Shaping a two-helix minibinder against FAM136A

The starting design is a 68-residue minibinder whose two helices lie against the largely helical protein FAM136A from rosids. All structures and binding outcomes here are computed predictions, not laboratory measurements.

Target sequence: MYYSLLIVYGYNGLQRAYFKCAYECFDRSRRQEEIGNCVEHCSVPVVNAQQIFEDEMAKFQERLNRSLMVCQDKFEAAKLQKIGSEAVISLESCVEQTIQDNIKTLPHLAGRLKASFSINDEAK

Starting binder: MEEEEEELKEELKEEFLKVLEKFKDSLEEFFNRVIGEVSDNPRLAKFFARVFEELAEAFEELREAIEA

Co-folded model of the target and the binder:
Amino acid sequence: MYYSLLIVYGYNGLQRAYFKCAYECFDRSRRQEEIGNCVEHCSVPVVNAQQIFEDEMAKFQERLNRSLMVCQDKFEAAKLQKIGSEAVISLESCVEQTIQDNIKTLPHLAGRLKASFSINDEAK
Amino acid sequence: MEEEEEELKEELKEEFLKVLEKFKDSLEEFFNRVIGEVSDNPRLAKFFARVFEELAEAFEELREAIEA
Repeated sequence: MYYSLLIVYGYNGLQRAYFKCAYECFDRSRRQEEIGNCVEHCSVPVVNAQQIFEDEMAKFQERLNRSLMVCQDKFEAAKLQKIGSEAVISLESCVEQTIQDNIKTLPHLAGRLKASFSINDEAK
Repeated sequence: MEEEEEELKEELKEEFLKVLEKFKDSLEEFFNRVIGEVSDNPRLAKFFARVFEELAEAFEELREAIEA
């Protein structure tokens, strides 16, 4: 089982590109230190892809939380207006809109992640 | 191994479920903070379940797009 990097390594092409890169590090007359540095650089695309995934998930969570805080503020104001059941309906509408708005960003995020994972499609 | 790809897909699915669980917890915390226990209010529980299902479906589509 692969750690918290599973999403990145679960994309077969990225894992294969890493091992192909590392294999080529040993095909030359290199000292051990040079081989180690070469292999270390092979992991950069994988580490970058994992970082991008974690960053995008954190941004998505943060945006969702901030949008929900706006919905909370609106609900508190509505309660001051003595519209109990209408205040709850308005809160539900706000939350639904928030979820829909955030869902709309996911296809764009998928594109960014696929670009980060596409190293296997460009392997030579 | 013949199950290597299938096992990796299951593990990817598990990672997305962890992310989805974080969002579920955030939504429950929000509702508990603002209105009160979601589990104690059948109307809000149904609304939460519907919203969570929409989010879960969107995340499943994201996972499938990445695997494609």

In the first helix, binder Phe16, Phe23 and Phe30 meet target Phe53, Phe60 and Leu68, respectively. In the second, binder Phe47, Val51 and Ala58 follow target Val95, Ile99 and Ile103, while Arg43 forms a salt bridge with target Glu92. Each round changes the working design, the best binder so far.

Q: What happens with Phe30Leu and Leu55Tyr?

A: Predicted affinity is much lower, and no reliable pose emerges. Binder Phe30 rests against target Leu68, Gln72, Leu91 and Val95, a patch that leucine may underfill. Binder Leu55 only grazes target Ile103, but tyrosine may crowd its surroundings.

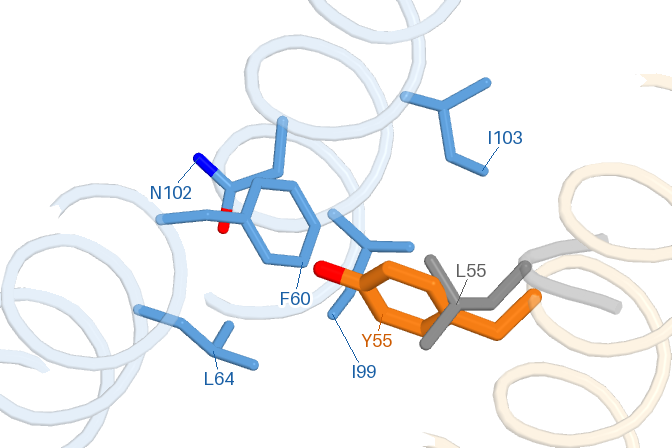
Leu55Tyr near target Phe60, Leu64 and Ile103, with the old side chain gray, the new one orange and target residues blue. Throughout, dashed lines are the polar contacts of just the one model drawn; a bond that most other predictions lack is treated as absent in the text.

Q: How do Leu8Pro and Val51Glu fare?

A: Computed binding goes down sharply, with no dependable pose. Binder Leu8 contacts target Leu6 and Gly10, and proline may disrupt its helix. Glutamate at 51 would put a charge against the nonpolar target Ile99.

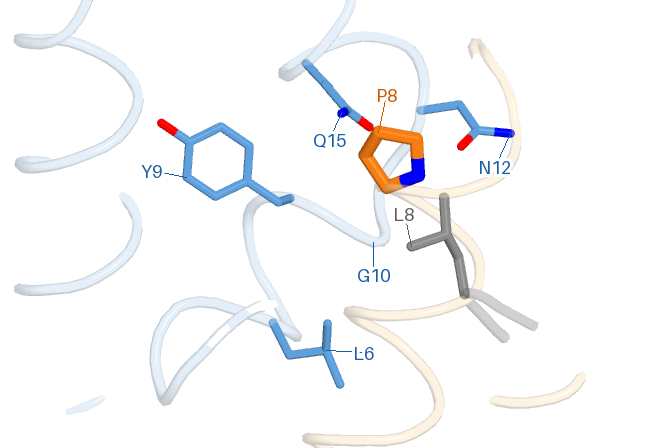
Leu8Pro, overlaid on the earlier pose, near target Leu6 and Gly10.

Q: What about Phe16Ala with Phe47Tyr?

A: The pair is predicted to be strongly deleterious, leaving the pose uncertain. Alanine removes the ring that meets target Ile7 and Phe53. Tyrosine adds a hydroxyl, perhaps hard to accommodate, where binder Phe47 lies along target Glu92, Val95 and Glu96.

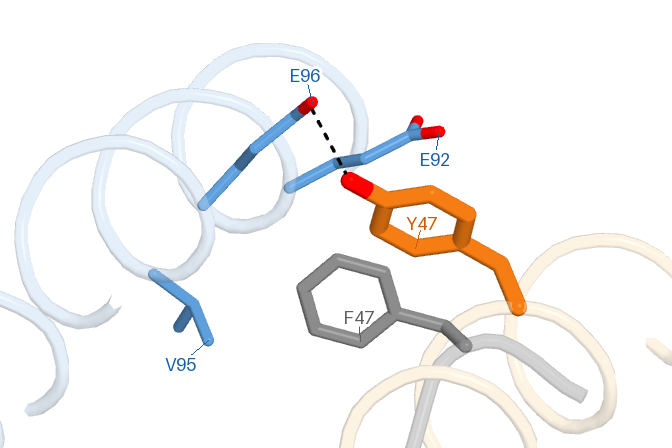
Phe47Tyr beside target Glu92, Val95 and Glu96.

Q: What follows from Val19Glu and Phe47His?

A: Predicted affinity is far lower, and the binder cannot be placed reliably. Both changes add polarity beside greasy surface, which may be costly: binder Val19 brushes target Met57, and Phe47 covers target Val95.

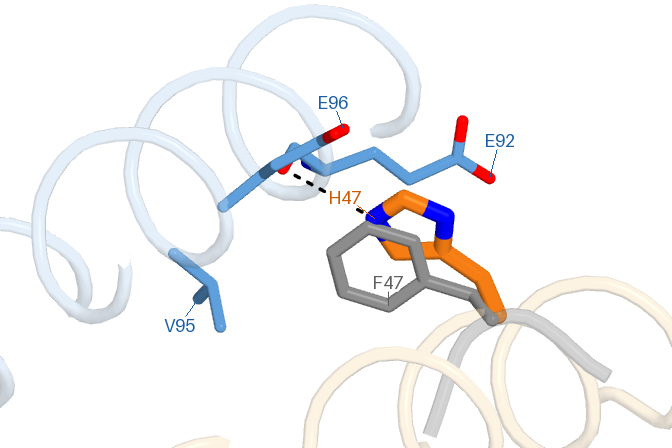
Phe47His beside target Glu92, Val95 and Glu96.

Q: What do Val34Met and Arg43Leu do?

A: Computed binding goes down steeply, without a trustworthy pose. Leucine cannot keep the salt bridge from binder Arg43 to target Glu92. Methionine may be too long where binder Val34 meets target Gln72 and Phe75.

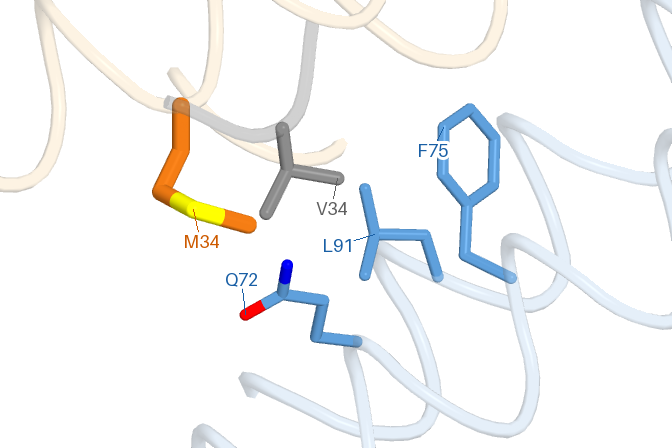
Val34Met, overlaid on the earlier pose, near target Gln72, Phe75 and Leu91.

Q: And Phe30Asn with Ala58Ile?

A: Predicted affinity is much lower, and the pose is unresolved. Small, polar asparagine seems a poor replacement for the ring against target Leu68 and Val95. Isoleucine may be too bulky where binder Ala58 already reaches target Ile103.

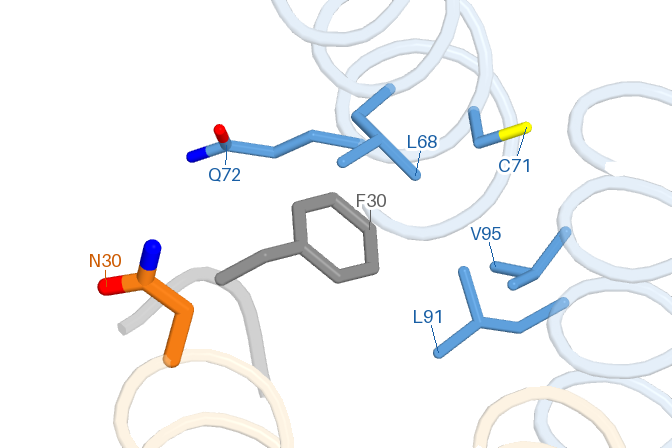
Phe30Asn, overlaid on the earlier pose, near target Leu68, Leu91 and Val95.

Q: How does the binder respond to Arg43Glu and Phe59Ala?

A: Together they are predicted to be highly deleterious, with no convincing pose. Charge reversal at 43 probably turns attraction to target Glu92 into repulsion, while alanine removes the ring touching target Phe60.

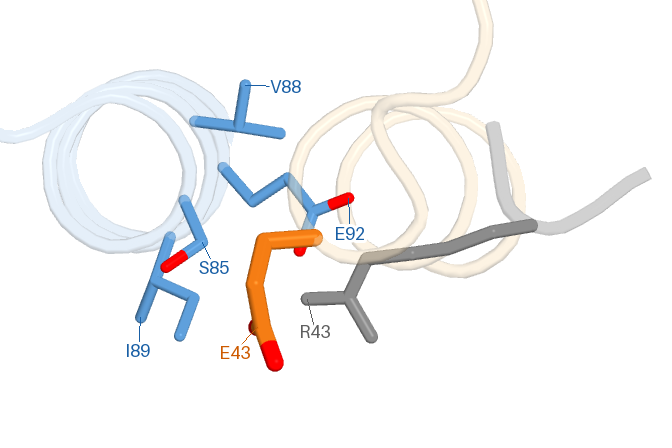
Arg43Glu, overlaid on the earlier pose, near target Val88 and Glu92.

Q: What comes of Glu54Tyr and Phe59Tyr?

A: Computed binding goes down a long way, and no pose is dependable. Replacing binder Glu54 removes a like charge near target Glu96, but also the side chain that hydrogen-bonds to target Gln100. Tyr59 may bury a hydroxyl beside target Phe60.

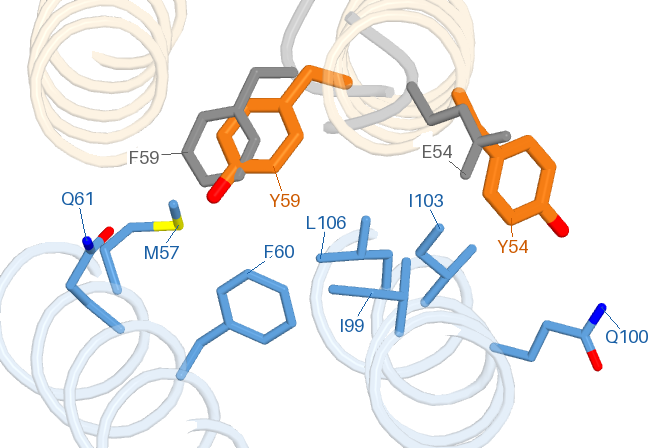
Glu54Tyr and Phe59Tyr near target Phe60, Ile99 and Gln100.

Q: What is the effect of Phe47Met and Ile66Met?

A: Predicted affinity is lower. Binder Met47 keeps target Glu92 and Val95 but loses Glu96. Near the binder's end, Met66 presses against target Ala110, Leu113, Lys114 and Phe117, where isoleucine makes only glancing contact. The pose shifts, and binder Val34 and Ile35 leave target Phe75, so losses may outweigh the local gain.

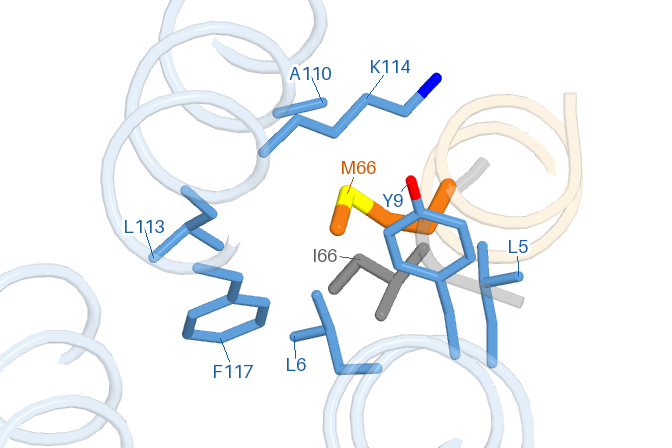
Ile66Met near target Ala110, Leu113, Lys114 and Phe117.

Q: What if Phe47Met comes with Glu54Leu?

A: Computed binding goes down. Binder Met47 again loses target Glu96, and Leu54 trades the hydrogen bond to target Gln100 and the nearby like charge for contact with target Ile99. Binder Arg33 also loses its hydrogen bond to target Gln72. Flexible methionine may cover this surface less well than a ring, though it is never tested alone.

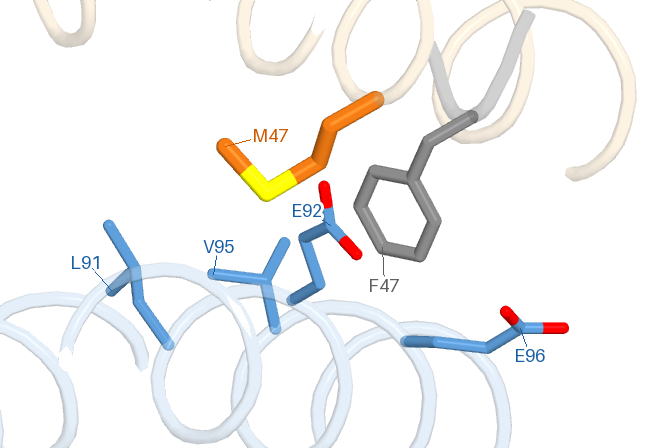
Phe47Met beside target Glu92, Val95 and Glu96.

Q: How do Phe16Leu and Leu62Asn turn out?

A: The combination is predicted to be severely deleterious, and the pose is indeterminate. Leucine shrinks the side chain facing target Ile7 and Phe53 but stays nonpolar. Asparagine brings a polar amide to where binder Leu62 meets target Leu109 and Ala110, plausibly the harsher change.

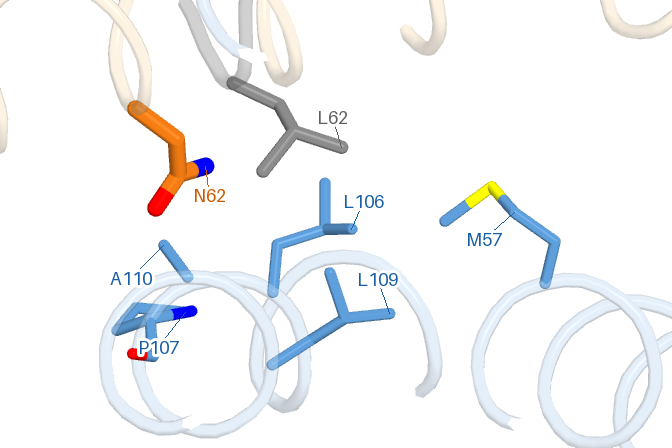
Leu62Asn near target Leu106, Leu109 and Ala110.

Q: What happens with Glu11Ala and Phe23Tyr?

A: Predicted affinity is higher, and this becomes the working design. The pose shifts, and binder position 11 moves from target Leu6 to Leu14, a nonpolar neighbour that may suit alanine. Binder Tyr23 leaves target Phe60 and Leu64, lies along target Met57, Ala58 and Gln61, and hydrogen-bonds to target Glu54. Its hydroxyl may help anchor the new arrangement, but neither change is isolated.

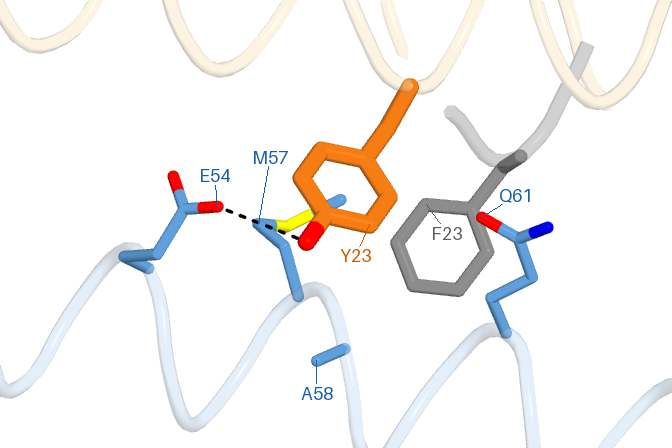
Phe23Tyr, with the old binder overlaid on the new pose, near target Glu54, Met57, Ala58 and Gln61.

Q: What do Phe47Ile and Ala58Ser bring?

A: Computed binding goes down heavily. Binder Ile47 keeps target Glu92 but loses Val95, while Ser58 sets a polar group against target Ile103. Binder Leu55 also loses target Ile99 and Ile103. New salt bridges from binder Arg50 to target Glu92 and Glu96 apparently cannot replace this nonpolar contact.

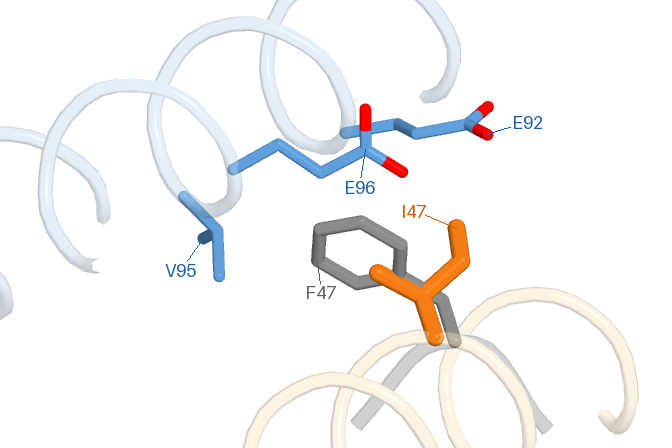
Phe47Ile beside target Glu92, Val95 and Glu96.

Q: What about Val19Leu with Leu44Pro?

A: Predicted affinity is far lower. The pose shifts, and binder position 19 exchanges target Phe53 and Glu54 for Met57. Binder Pro44 gives up leucine's contacts with target Val88 and Leu91 and only skims Glu92. Proline may distort the second helix, so leucine at 19 cannot be judged separately.

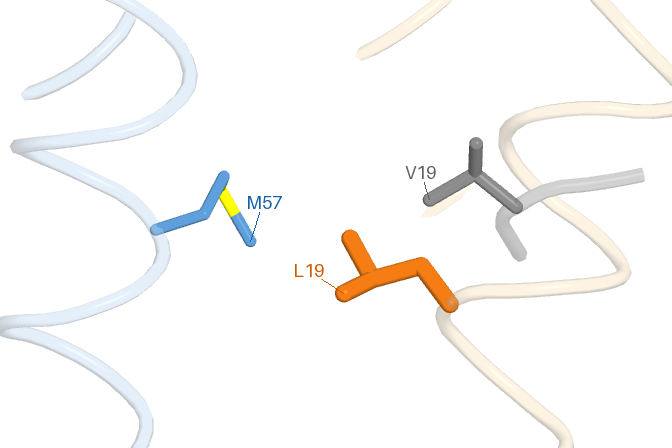
Val19Leu, with the old binder overlaid on the new pose, near target Met57.

Q: How do Phe16Leu and Val19Ile fare?

A: The pair is predicted to be beneficial and joins the working design. Binder Leu16 keeps target Phe53 and Phe117 but releases Ala49 and Leu113. Binder Ile19 keeps valine's partners, target Phe53 and Glu54, and binder Met1 gains target Glu24, Cys25 and Cys38. The contacts do not clearly explain the gain, though one side chain shrinking as its neighbour grows may ease the fit. Leucine at 16 is evidently tolerated in this setting.

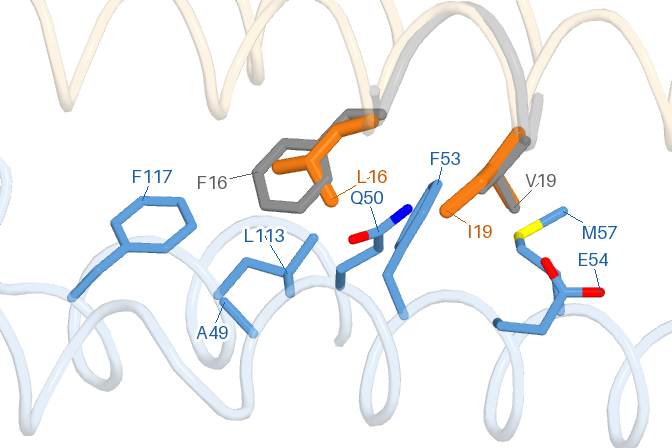
Phe16Leu and Val19Ile near target Phe53, Glu54 and Phe117.

Q: What follows from Glu4Gly and Ser26Ile?

A: Computed binding goes down sharply. Binder Glu4 touches target Cys21 and Glu24 despite sharing the latter's charge, whereas glycine holds no lasting contact. Binder Ile26 meets target Gln61 and Leu64, where serine only brushes Gln61. The pose shifts, and binder Glu7 loses its salt bridge to target Lys20. Glycine may loosen the start of the helix.

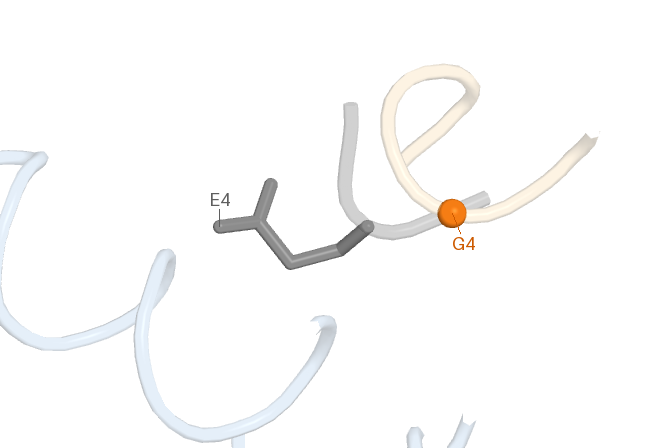
Glu4Gly, with the old binder overlaid on the new pose and no target residue near enough to draw.

The best design overall carries Glu11Ala, Phe16Leu, Val19Ile and Phe23Tyr. Its predicted affinity is much higher than the starting design's, and its interface is modelled with confidence.

Final binder: MEEEEEELKEALKEELLKILEKYKDSLEEFFNRVIGEVSDNPRLAKFFARVFEELAEAFEELREAIEA

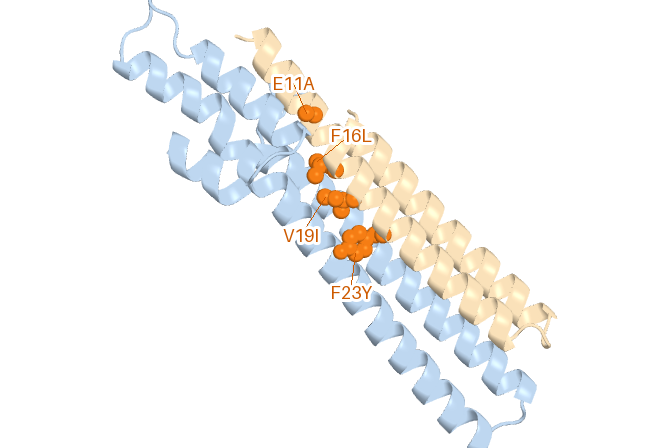
The final complex, with the target pale blue, the binder pale orange and the changed side chains as orange spheres.

Because every round pairs two changes, preferences at single positions are inferences. Along the binder's first helix, the predictions favor nonpolar side chains: Leu8 against target Val46, a small Ala11 against target Leu14, Leu16 and Ile19 around target Phe53, and Phe30 against target Leu68. At the polar edges they favor binder Tyr23 and Lys22 at target Glu54, Glu7 at target Lys20, and Arg43 at target Glu92.

On the second helix they favor binder Phe47 over target Val95, with Val51, Leu55 and a compact Ala58 along target Ile99 and Ile103. Binder Phe59 covers target Phe60, and Leu62 meets target Phe53 and Ala110. The predictions argue against proline or glycine within the helices, replacing Phe47, losing the positive charge at 43, and placing unpartnered polar groups against the target's nonpolar surface.